# Minibinder variants against a Streptomycetaceae resolvase-like protein

The binder covers an exposed strand of this resolvase-like protein from Streptomycetaceae, the loop that follows it and the neighbouring helices. All structures and outcomes here are computed, not measured.

Target sequence: MEYTLNHSSADRTAMYLRCYPYDTSQMATHQKKLLRQARRLGLAEPVLYLDNGVRSFGPRPALEQFLQRSADGVYKVLLVTGLFVFSIHDNEARALAEGIRSFGCEIVELPSPTRFPATGVNGADLH

Starting 80-residue minibinder: GVIKVYLGPMPSPSDPAAIALPAALGFTYDPRREKYYARDGRLVEVTIARPARPPGRFRSSAERPLVKSEELKRRRRHRQ

Backbone model:
């Protein structure tokens, strides 16, 4: 048996959450929202990667575990609340997100529950 | 199915807040089997993510973001 490079589109899905300071209630709330979104999108049950009480820079062991597996092609989708979980600096967050996408892993963020799907057409007349 | 969870470092394994996280996620500990289960009965495997990897694996990603994944991943495995 030689399943060497079998990315078997088994719809492997992951979820990453990070809080600082650690906050168990917030972590659970976001996990439920992302799980609900995964269900809505027909995605497989996400593997959970949780860094509770961890700053956005410095060691992030659960994120590191995800990145190692994603680099090996294990995941097709990563669910996050927003790119800010990767870094408080937008440039770094986007760069990490592009790195993840280059592994063949899509990133799905929580939809904005109270926002329009973009800043209005030109901002002047509507949302 | 099995639900898999990787937990980053806790301030302390005995910290009450760290112990509360599986319960807050809806996972119940069964002391007879010594395992966590989801409400629908699926087994929950909880793994503590290690804060540092053994030396000699990949350390190059520590200083910069992963900008070029094919270069990062490509030829490490191709060598051997």
């Amino acid at each position: 048996m030689e399943y060497t490079l079998n990315h078997s589109s088994a719809d492997r899905t992951a979820m990453y959450l990070r809080c600082y300071p650690y906050d168990t209630s917030q972590m659970a709330t976001h996990q439920k929202k992302l799980l609900r979104q995964a269900r809505r999108l027909g995605l497989a049950e996400p593997v959970l990667y949780l860094d509770n009480g961890v700053r956005s820079f410095g060691p992030r062991p659960a994120l590191e575990q995800f990145l190692q597996r994603s680099a090996d092609g294990v995941y097709k989708v990563l669910l996050v609340t927003g790119l800010f979980v990767f870094s408080i600096h937008d440039n770094e967050a986007r760069a990490l997100a592009e790195g993840i996408r280059s592994f063949g892993c899509e990133i799905v963020e929580l939809p904005s529950p109270t926002r329009f799907p973009a800043t209005g057409v030109n901002g002047a007349d509507l949302h | 199915g099995v639900i898999k969870v990787y937990l980053g470092p806790m301030p302390s394994p005995s910290d009450p807040a760290a112990i509360a996280l599986p319960a807050a996620l809806g996972f119940t500990y069964d002391p007879r089997r010594e395992k966590y289960y989801a409400r629908d009965g699926r087994l929950v495997e909880v793994t503590i993510a290690r804060p540092a990897r053994p030396p000699g694996r990949f350390r190059s990603s520590a200083e910069r973001p992963l900008v070029k994944s094919e270069e990062l991943k490509r030829r490490r495995r191709h060598r051997q």

Binder Lys4, Tyr6 and Gly8 form backbone hydrogen bonds with the target strand at Leu48 and Leu50. The binder's first helix lies against target Thr24, Ala28 and Gln31, and its second reaches target Phe103. Each trial modifies the working design, the best so far, and is ranked against it.

## Trial 1: Tyr6 to Trp, Leu21 to Ala

Mutating Tyr6 to Trp and Leu21 to Ala is predicted to be deleterious. Strand residue Tyr6 ordinarily rests against target Val47, Tyr49 and Gln65, and first-helix Leu21 against target Thr24. The variant cannot be placed reliably, so contacts do not explain the loss. Neither mutation is kept.

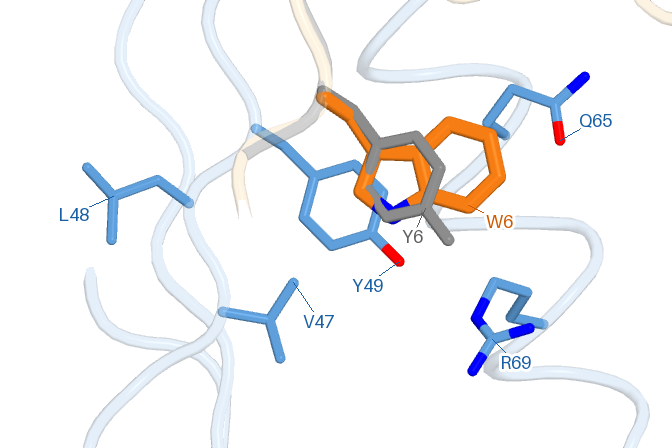
Tyr6 to Trp, old side chain gray and new orange, with target Val47, Tyr49 and Gln65 in blue. In every panel, a dashed line is a polar contact in that particular model; only those that persist from model to model count as bonds in the text.

## Trial 2: Met10 to Glu

Met10 to Glu ranks better and enters the working design. This loop methionine has no consistent partner, while glutamate grazes target Tyr22. The binder shifts: its Leu21 gains target Leu50, its Pro51 gains target Pro61, and its Ala17 leaves Tyr22. The benefit may come from this repositioning.

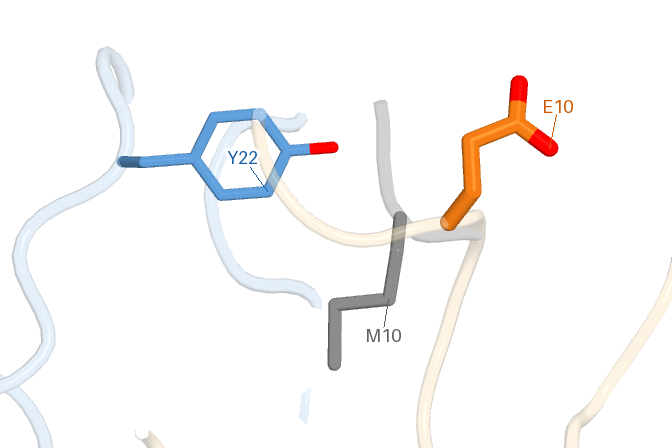
Met10 to Glu beside target Tyr22.

## Trial 3: Leu21 to Tyr

Leu21 to Tyr is predicted to diminish binding sharply and is dropped. The leucine nestles among target Thr24, Met27 and Leu50. A rigid aromatic ring may be too bulky there, though the variant yields no dependable model to check this.

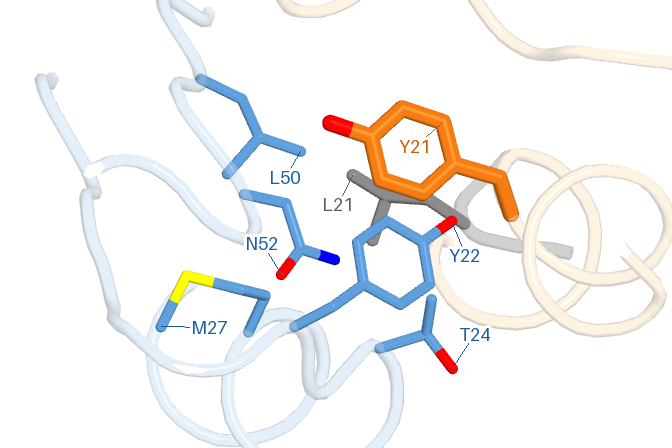
Leu21 to Tyr among target Thr24, Met27 and Leu50.

## Trial 4: Lys4 to Trp, Ala20 to Trp

With Lys4 to Trp and Ala20 to Trp, the variant ranks far worse and is set aside. Beforehand, Lys4 lies on target Val47 and first-helix Ala20 just reaches target Thr24. Either large ring might crowd the interface, but the new binding position is uncertain.

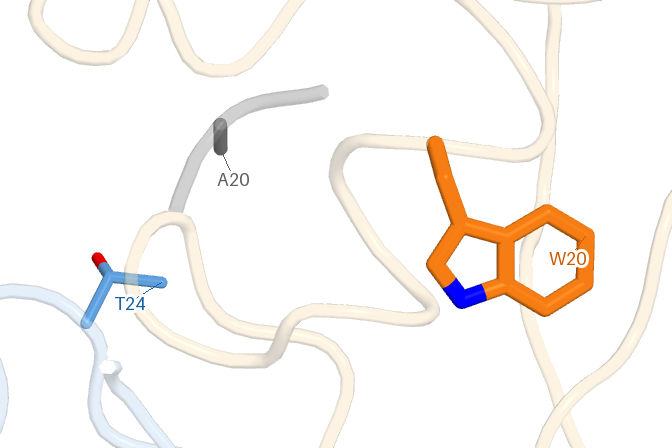
Ala20 to Trp near target Thr24, with the variant overlaid on the earlier pose.

## Trial 5: Pro9 to Leu, Phe27 to Ile

The loop mutations Pro9 to Leu and Phe27 to Ile are predicted to be deleterious together and are not kept. As the binder shifts, position 9 trades target Pro61 for Gly53 and Val54. Isoleucine fails to maintain the phenylalanine's contact with target Leu48, perhaps for lack of reach, but either mutation could be responsible.

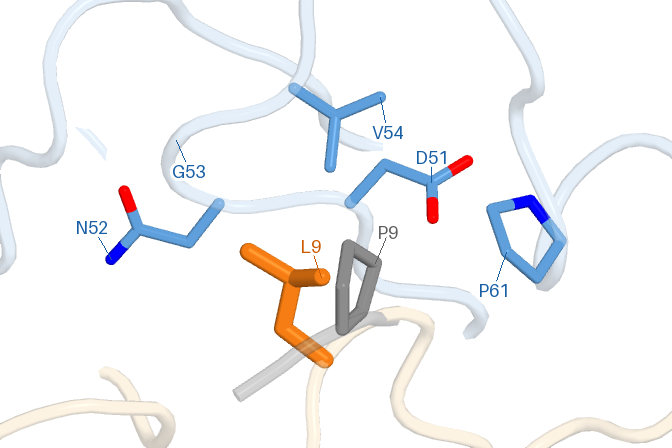
Pro9 to Leu near target Gly53, Val54 and Pro61.

## Trial 6: Arg53 to Leu

Arg53 to Leu is predicted to be neutral, so arginine stays. Neither side chain engages the target consistently from this loop in the current pose, which may explain why the charge matters little.

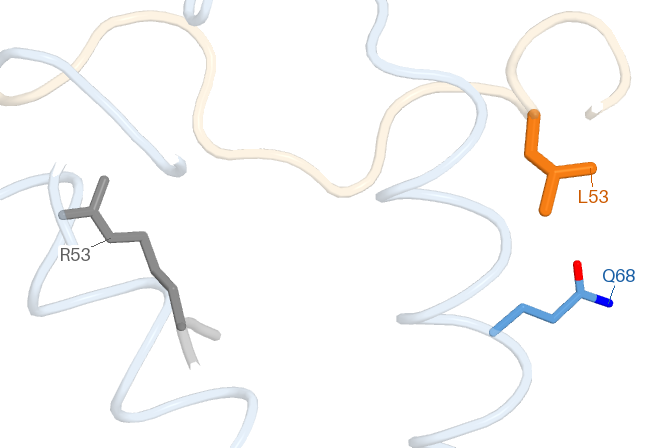
Arg53 to Leu near target Gln68, with the old binder overlaid on the new pose.

## Trial 7: Pro22 to Leu, Ser69 to Ile

Together, Pro22 to Leu and Ser69 to Ile are predicted to boost binding, and both carry forward. Neither original residue has a stable contact. In the shifted complex, first-helix Leu22 brushes target Leu50, while second-helix Ile69 settles against target Leu67, Leu96, Gly99 and Phe103. That hydrophobic patch plausibly suits isoleucine better than small, polar serine, although the mutations are not tested separately.

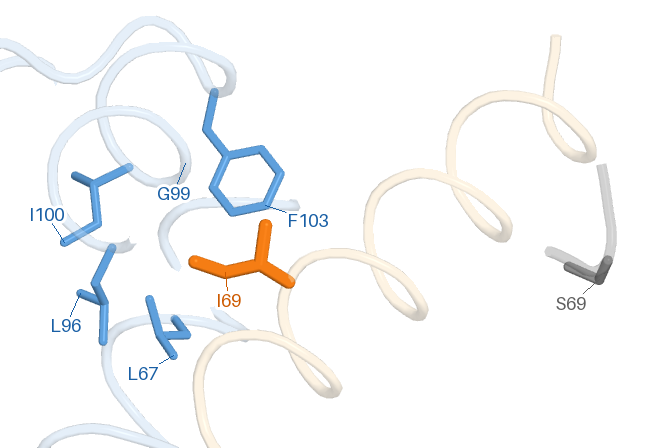
Ser69 to Ile among target Leu67, Leu96, Gly99 and Phe103, with the old binder overlaid on the new pose.

## Trial 8: Lys4 to Arg, Leu21 to Gln

Combining Lys4 to Arg with Leu21 to Gln leaves the ranking about the same, and neither is adopted. Arginine preserves the strand pairing but loses a salt bridge to target Asp11. Glutamine exchanges packing on target Thr24 and Met27 for a hydrogen bond to Tyr22 and contact with Asn52, possibly an even trade.

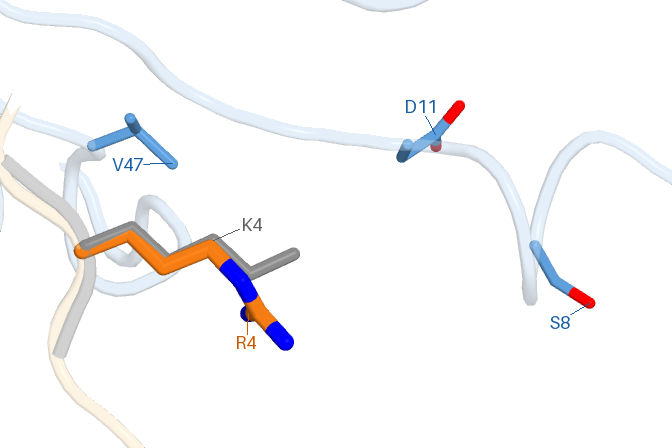
Lys4 to Arg near target Ser8, Asp11 and Val47.

## Trial 9: Lys68 to Leu

Lys68 to Leu, on the second helix, is predicted to be beneficial and is retained. Lysine touches target Leu67, whereas leucine also lies against target Glu64. Binder Arg64 gains a salt bridge with that glutamate, and the backbone of binder Arg50 bonds to target Gln65. A nonpolar side chain may seat the helix more snugly.

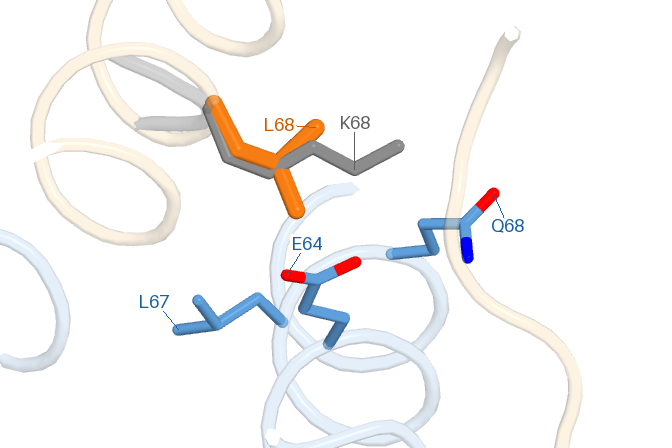
Lys68 to Leu beside target Glu64, Leu67 and Gln68.

## Trial 10: Leu21 to Lys

The prediction for Leu21 to Lys is neutral, and leucine remains. Lysine leaves target Thr24 and Met27 to touch Cys19 and hydrogen-bond with Asn52. Like glutamine, it may be flexible enough to find a polar partner that offsets lost packing.

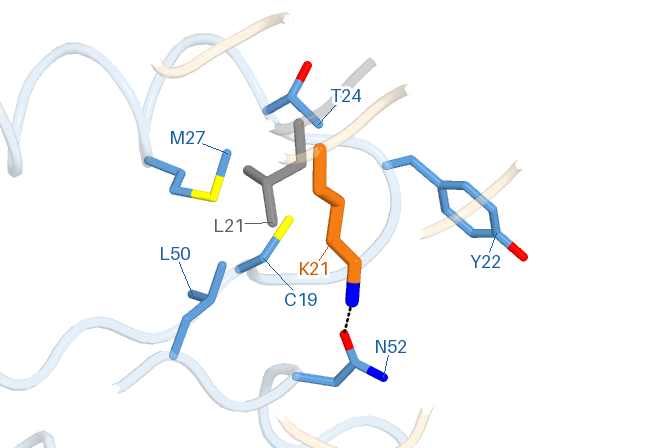
Leu21 to Lys among target Cys19, Thr24, Met27 and Asn52.

## Trial 11: Lys4 to Asp, Arg42 to His

Lys4 to Asp with Arg42 to His ranks about level with the working design, which stands. Aspartate turns a like-charge approach to target Arg12 into a salt bridge, while histidine loses the binder loop's bridge to target Glu45. The effects may cancel, or both may be small.

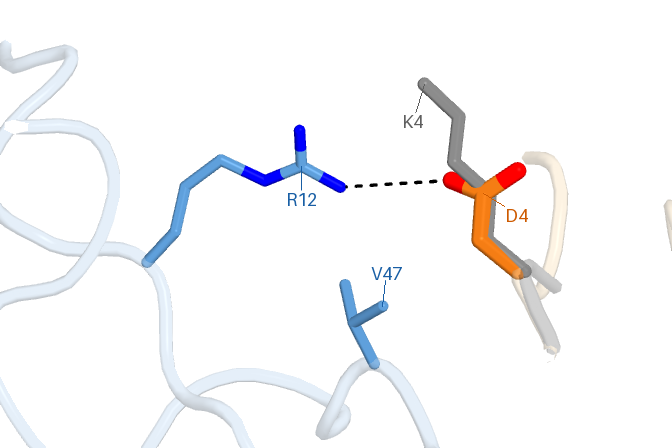
Lys4 to Asp near target Arg12 and Val47.

## Trial 12: Leu25 to Lys, Ala52 to His

Leu25 to Lys plus Ala52 to His is predicted to be strongly deleterious, and both are discarded. First-helix Leu25 fits against target Ala28, Gln31 and Leu50, but lysine only skims Gln31 and Leu48. Binder loop position 52 keeps its backbone bond to target Glu64. A charge displacing nonpolar packing is a plausible cause, though histidine may contribute.

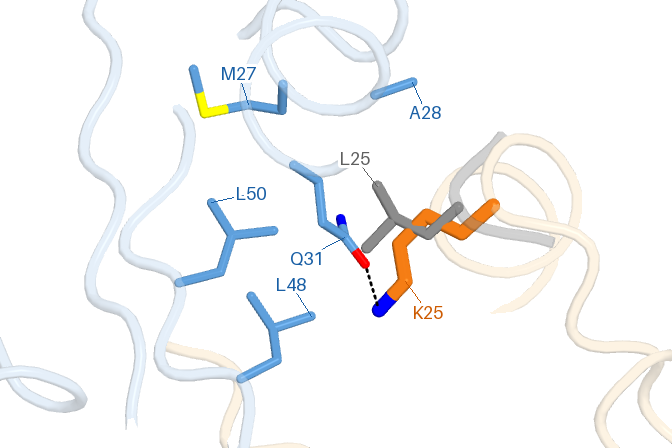
Leu25 to Lys near target Ala28, Gln31, Leu48 and Leu50.

## Trial 13: Pro9 to Asn, Pro65 to Ala

The variant with Pro9 to Asn and Pro65 to Ala ranks better and becomes the working design. Asparagine keeps contact with target Val54 and adds hydrogen bonds to the backbone of Asn52 and Gly53, which proline's side chain cannot form. Alanine retains target Leu96 but releases Arg60 and Leu63, while nearby binder Ser61 gains bonds to the target backbone at Arg55 and Ser56. Removing proline may also relax the second helix, so neither mutation earns sole credit.

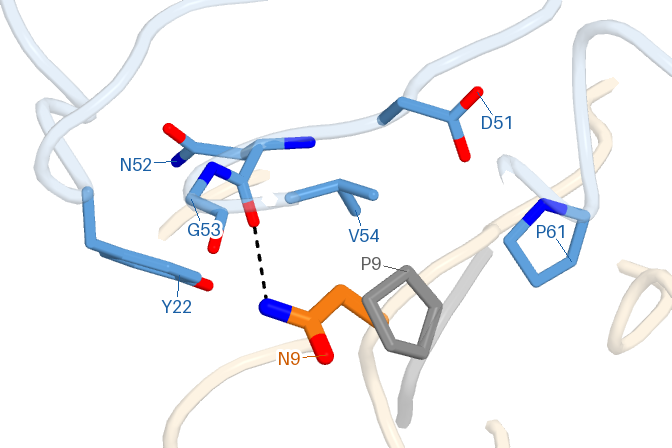
Pro9 to Asn beside target Asn52, Gly53 and Val54.

## Trial 14: Lys4 to Leu, Tyr6 to Val

Changing Lys4 to Leu and Tyr6 to Val is predicted to be neutral, and neither is kept. Leucine loses both the bridge to target Asp11 and the like-charge approach to Arg69. Valine keeps target Tyr49 and swaps Val47 and Gln65 for Ala62. The backbone pairing survives, suggesting that it matters more than these side chains.

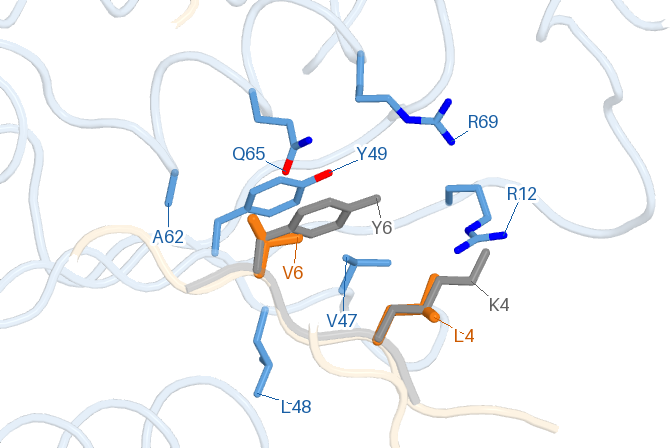
Lys4 to Leu and Tyr6 to Val along target Val47, Leu48 and Tyr49.

## Trial 15: Leu7 to Met

Leu7 to Met ranks about the same, so the strand keeps its leucine. Methionine meets target Leu50 more lightly, but binder Leu25 gains contact there, perhaps compensating.

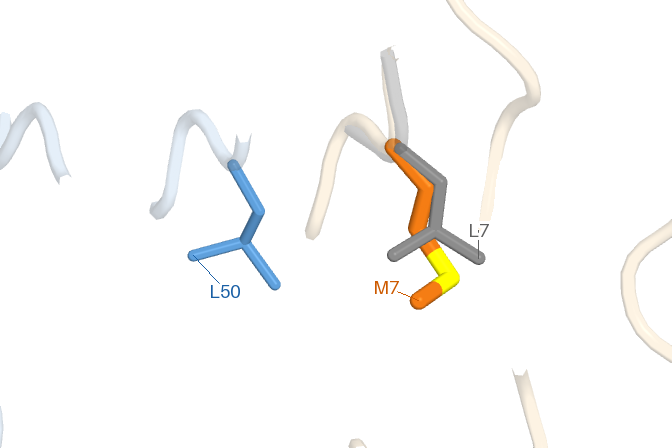
Leu7 to Met beside target Leu50.

## Trial 16: Leu25 to Gln, Ser61 to Ala

Leu25 to Gln and Ser61 to Ala are predicted to be neutral as a pair and are not adopted. Glutamine leaves target Ala28 but touches Leu50 and hydrogen-bonds with Gln31 and the Met27 backbone. Alanine loses serine's side-chain bonds to the target backbone from Arg55 to Gly58, keeping the main-chain bond to Ser56. Gains at one site could mask losses at the other.

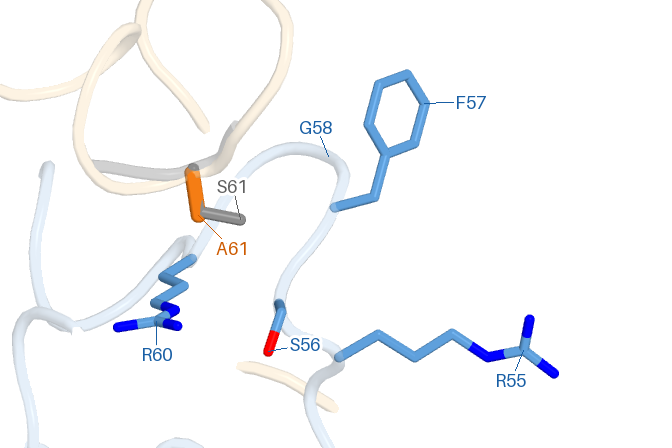
Ser61 to Ala beside target Arg55, Ser56, Phe57, Gly58 and Arg60.

## Trial 17: Ser60 to Thr

Ser60 to Thr leaves the ranking essentially unchanged, and serine stays. Both loop residues only graze target Ser56, Phe57 and Glu92, so the extra methyl group probably has little to rest on.

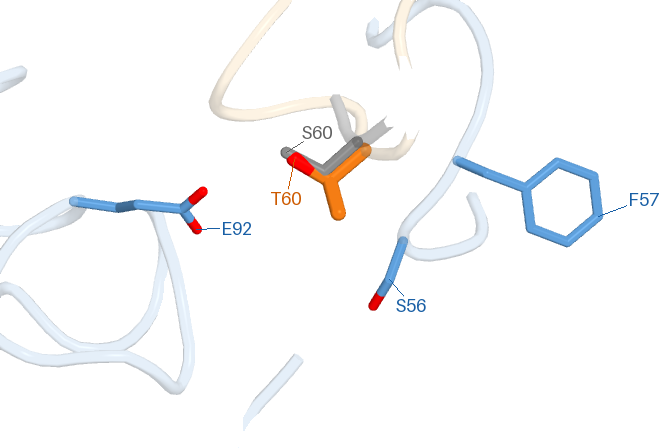
Ser60 to Thr near target Ser56, Phe57 and Glu92.

## The resulting design

The trial 13 variant is the overall best, ranking far better than the start with a confidently predicted interface. It carries Pro9 to Asn, Met10 to Glu, Pro22 to Leu, Pro65 to Ala, Lys68 to Leu and Ser69 to Ile.

Final sequence: GVIKVYLGNEPSPSDPAAIALLAALGFTYDPRREKYYARDGRLVEVTIARPARPPGRFRSSAERALVLIEELKRRRRHRQ

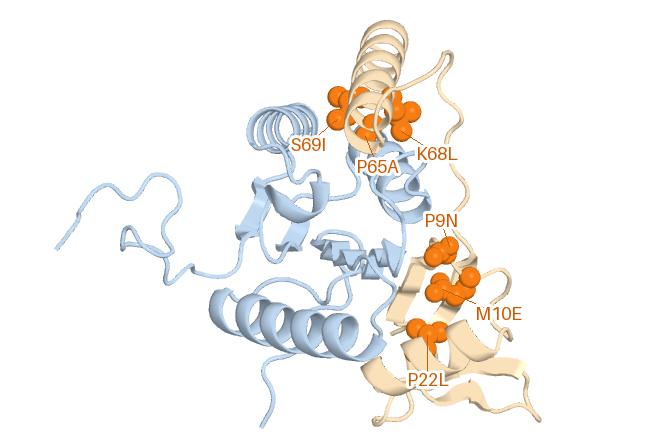
The final complex, target pale blue and binder pale orange, with side chains that differ from the start as orange spheres.

## What this target wants from a binder

The predictions favor backbone pairing from binder positions 4, 6 and 8 to target Leu48 and Leu50, with some freedom of side chain at 4 and 6. They also favor a hydrophobic helix face, with binder Leu68, Ile69 and Leu72 covering the patch around target Leu67, Leu96 and Phe103. Polar groups suit the target's loops: in the final model, binder Asn9 and Ser61 bond to their backbone, and binder Glu10 to target Tyr22.

On the binder's first helix, leucine suits positions 21 and 25, although flexible residues that find hydrogen bonds appear tolerable. The clearest thing to avoid is tyrosine at 21. Tryptophan at 4, 6 or 20, leucine at 9, alanine at 21, lysine at 25, isoleucine at 27 and histidine at 52 also warrant caution, though each ranks worse only as part of a pair.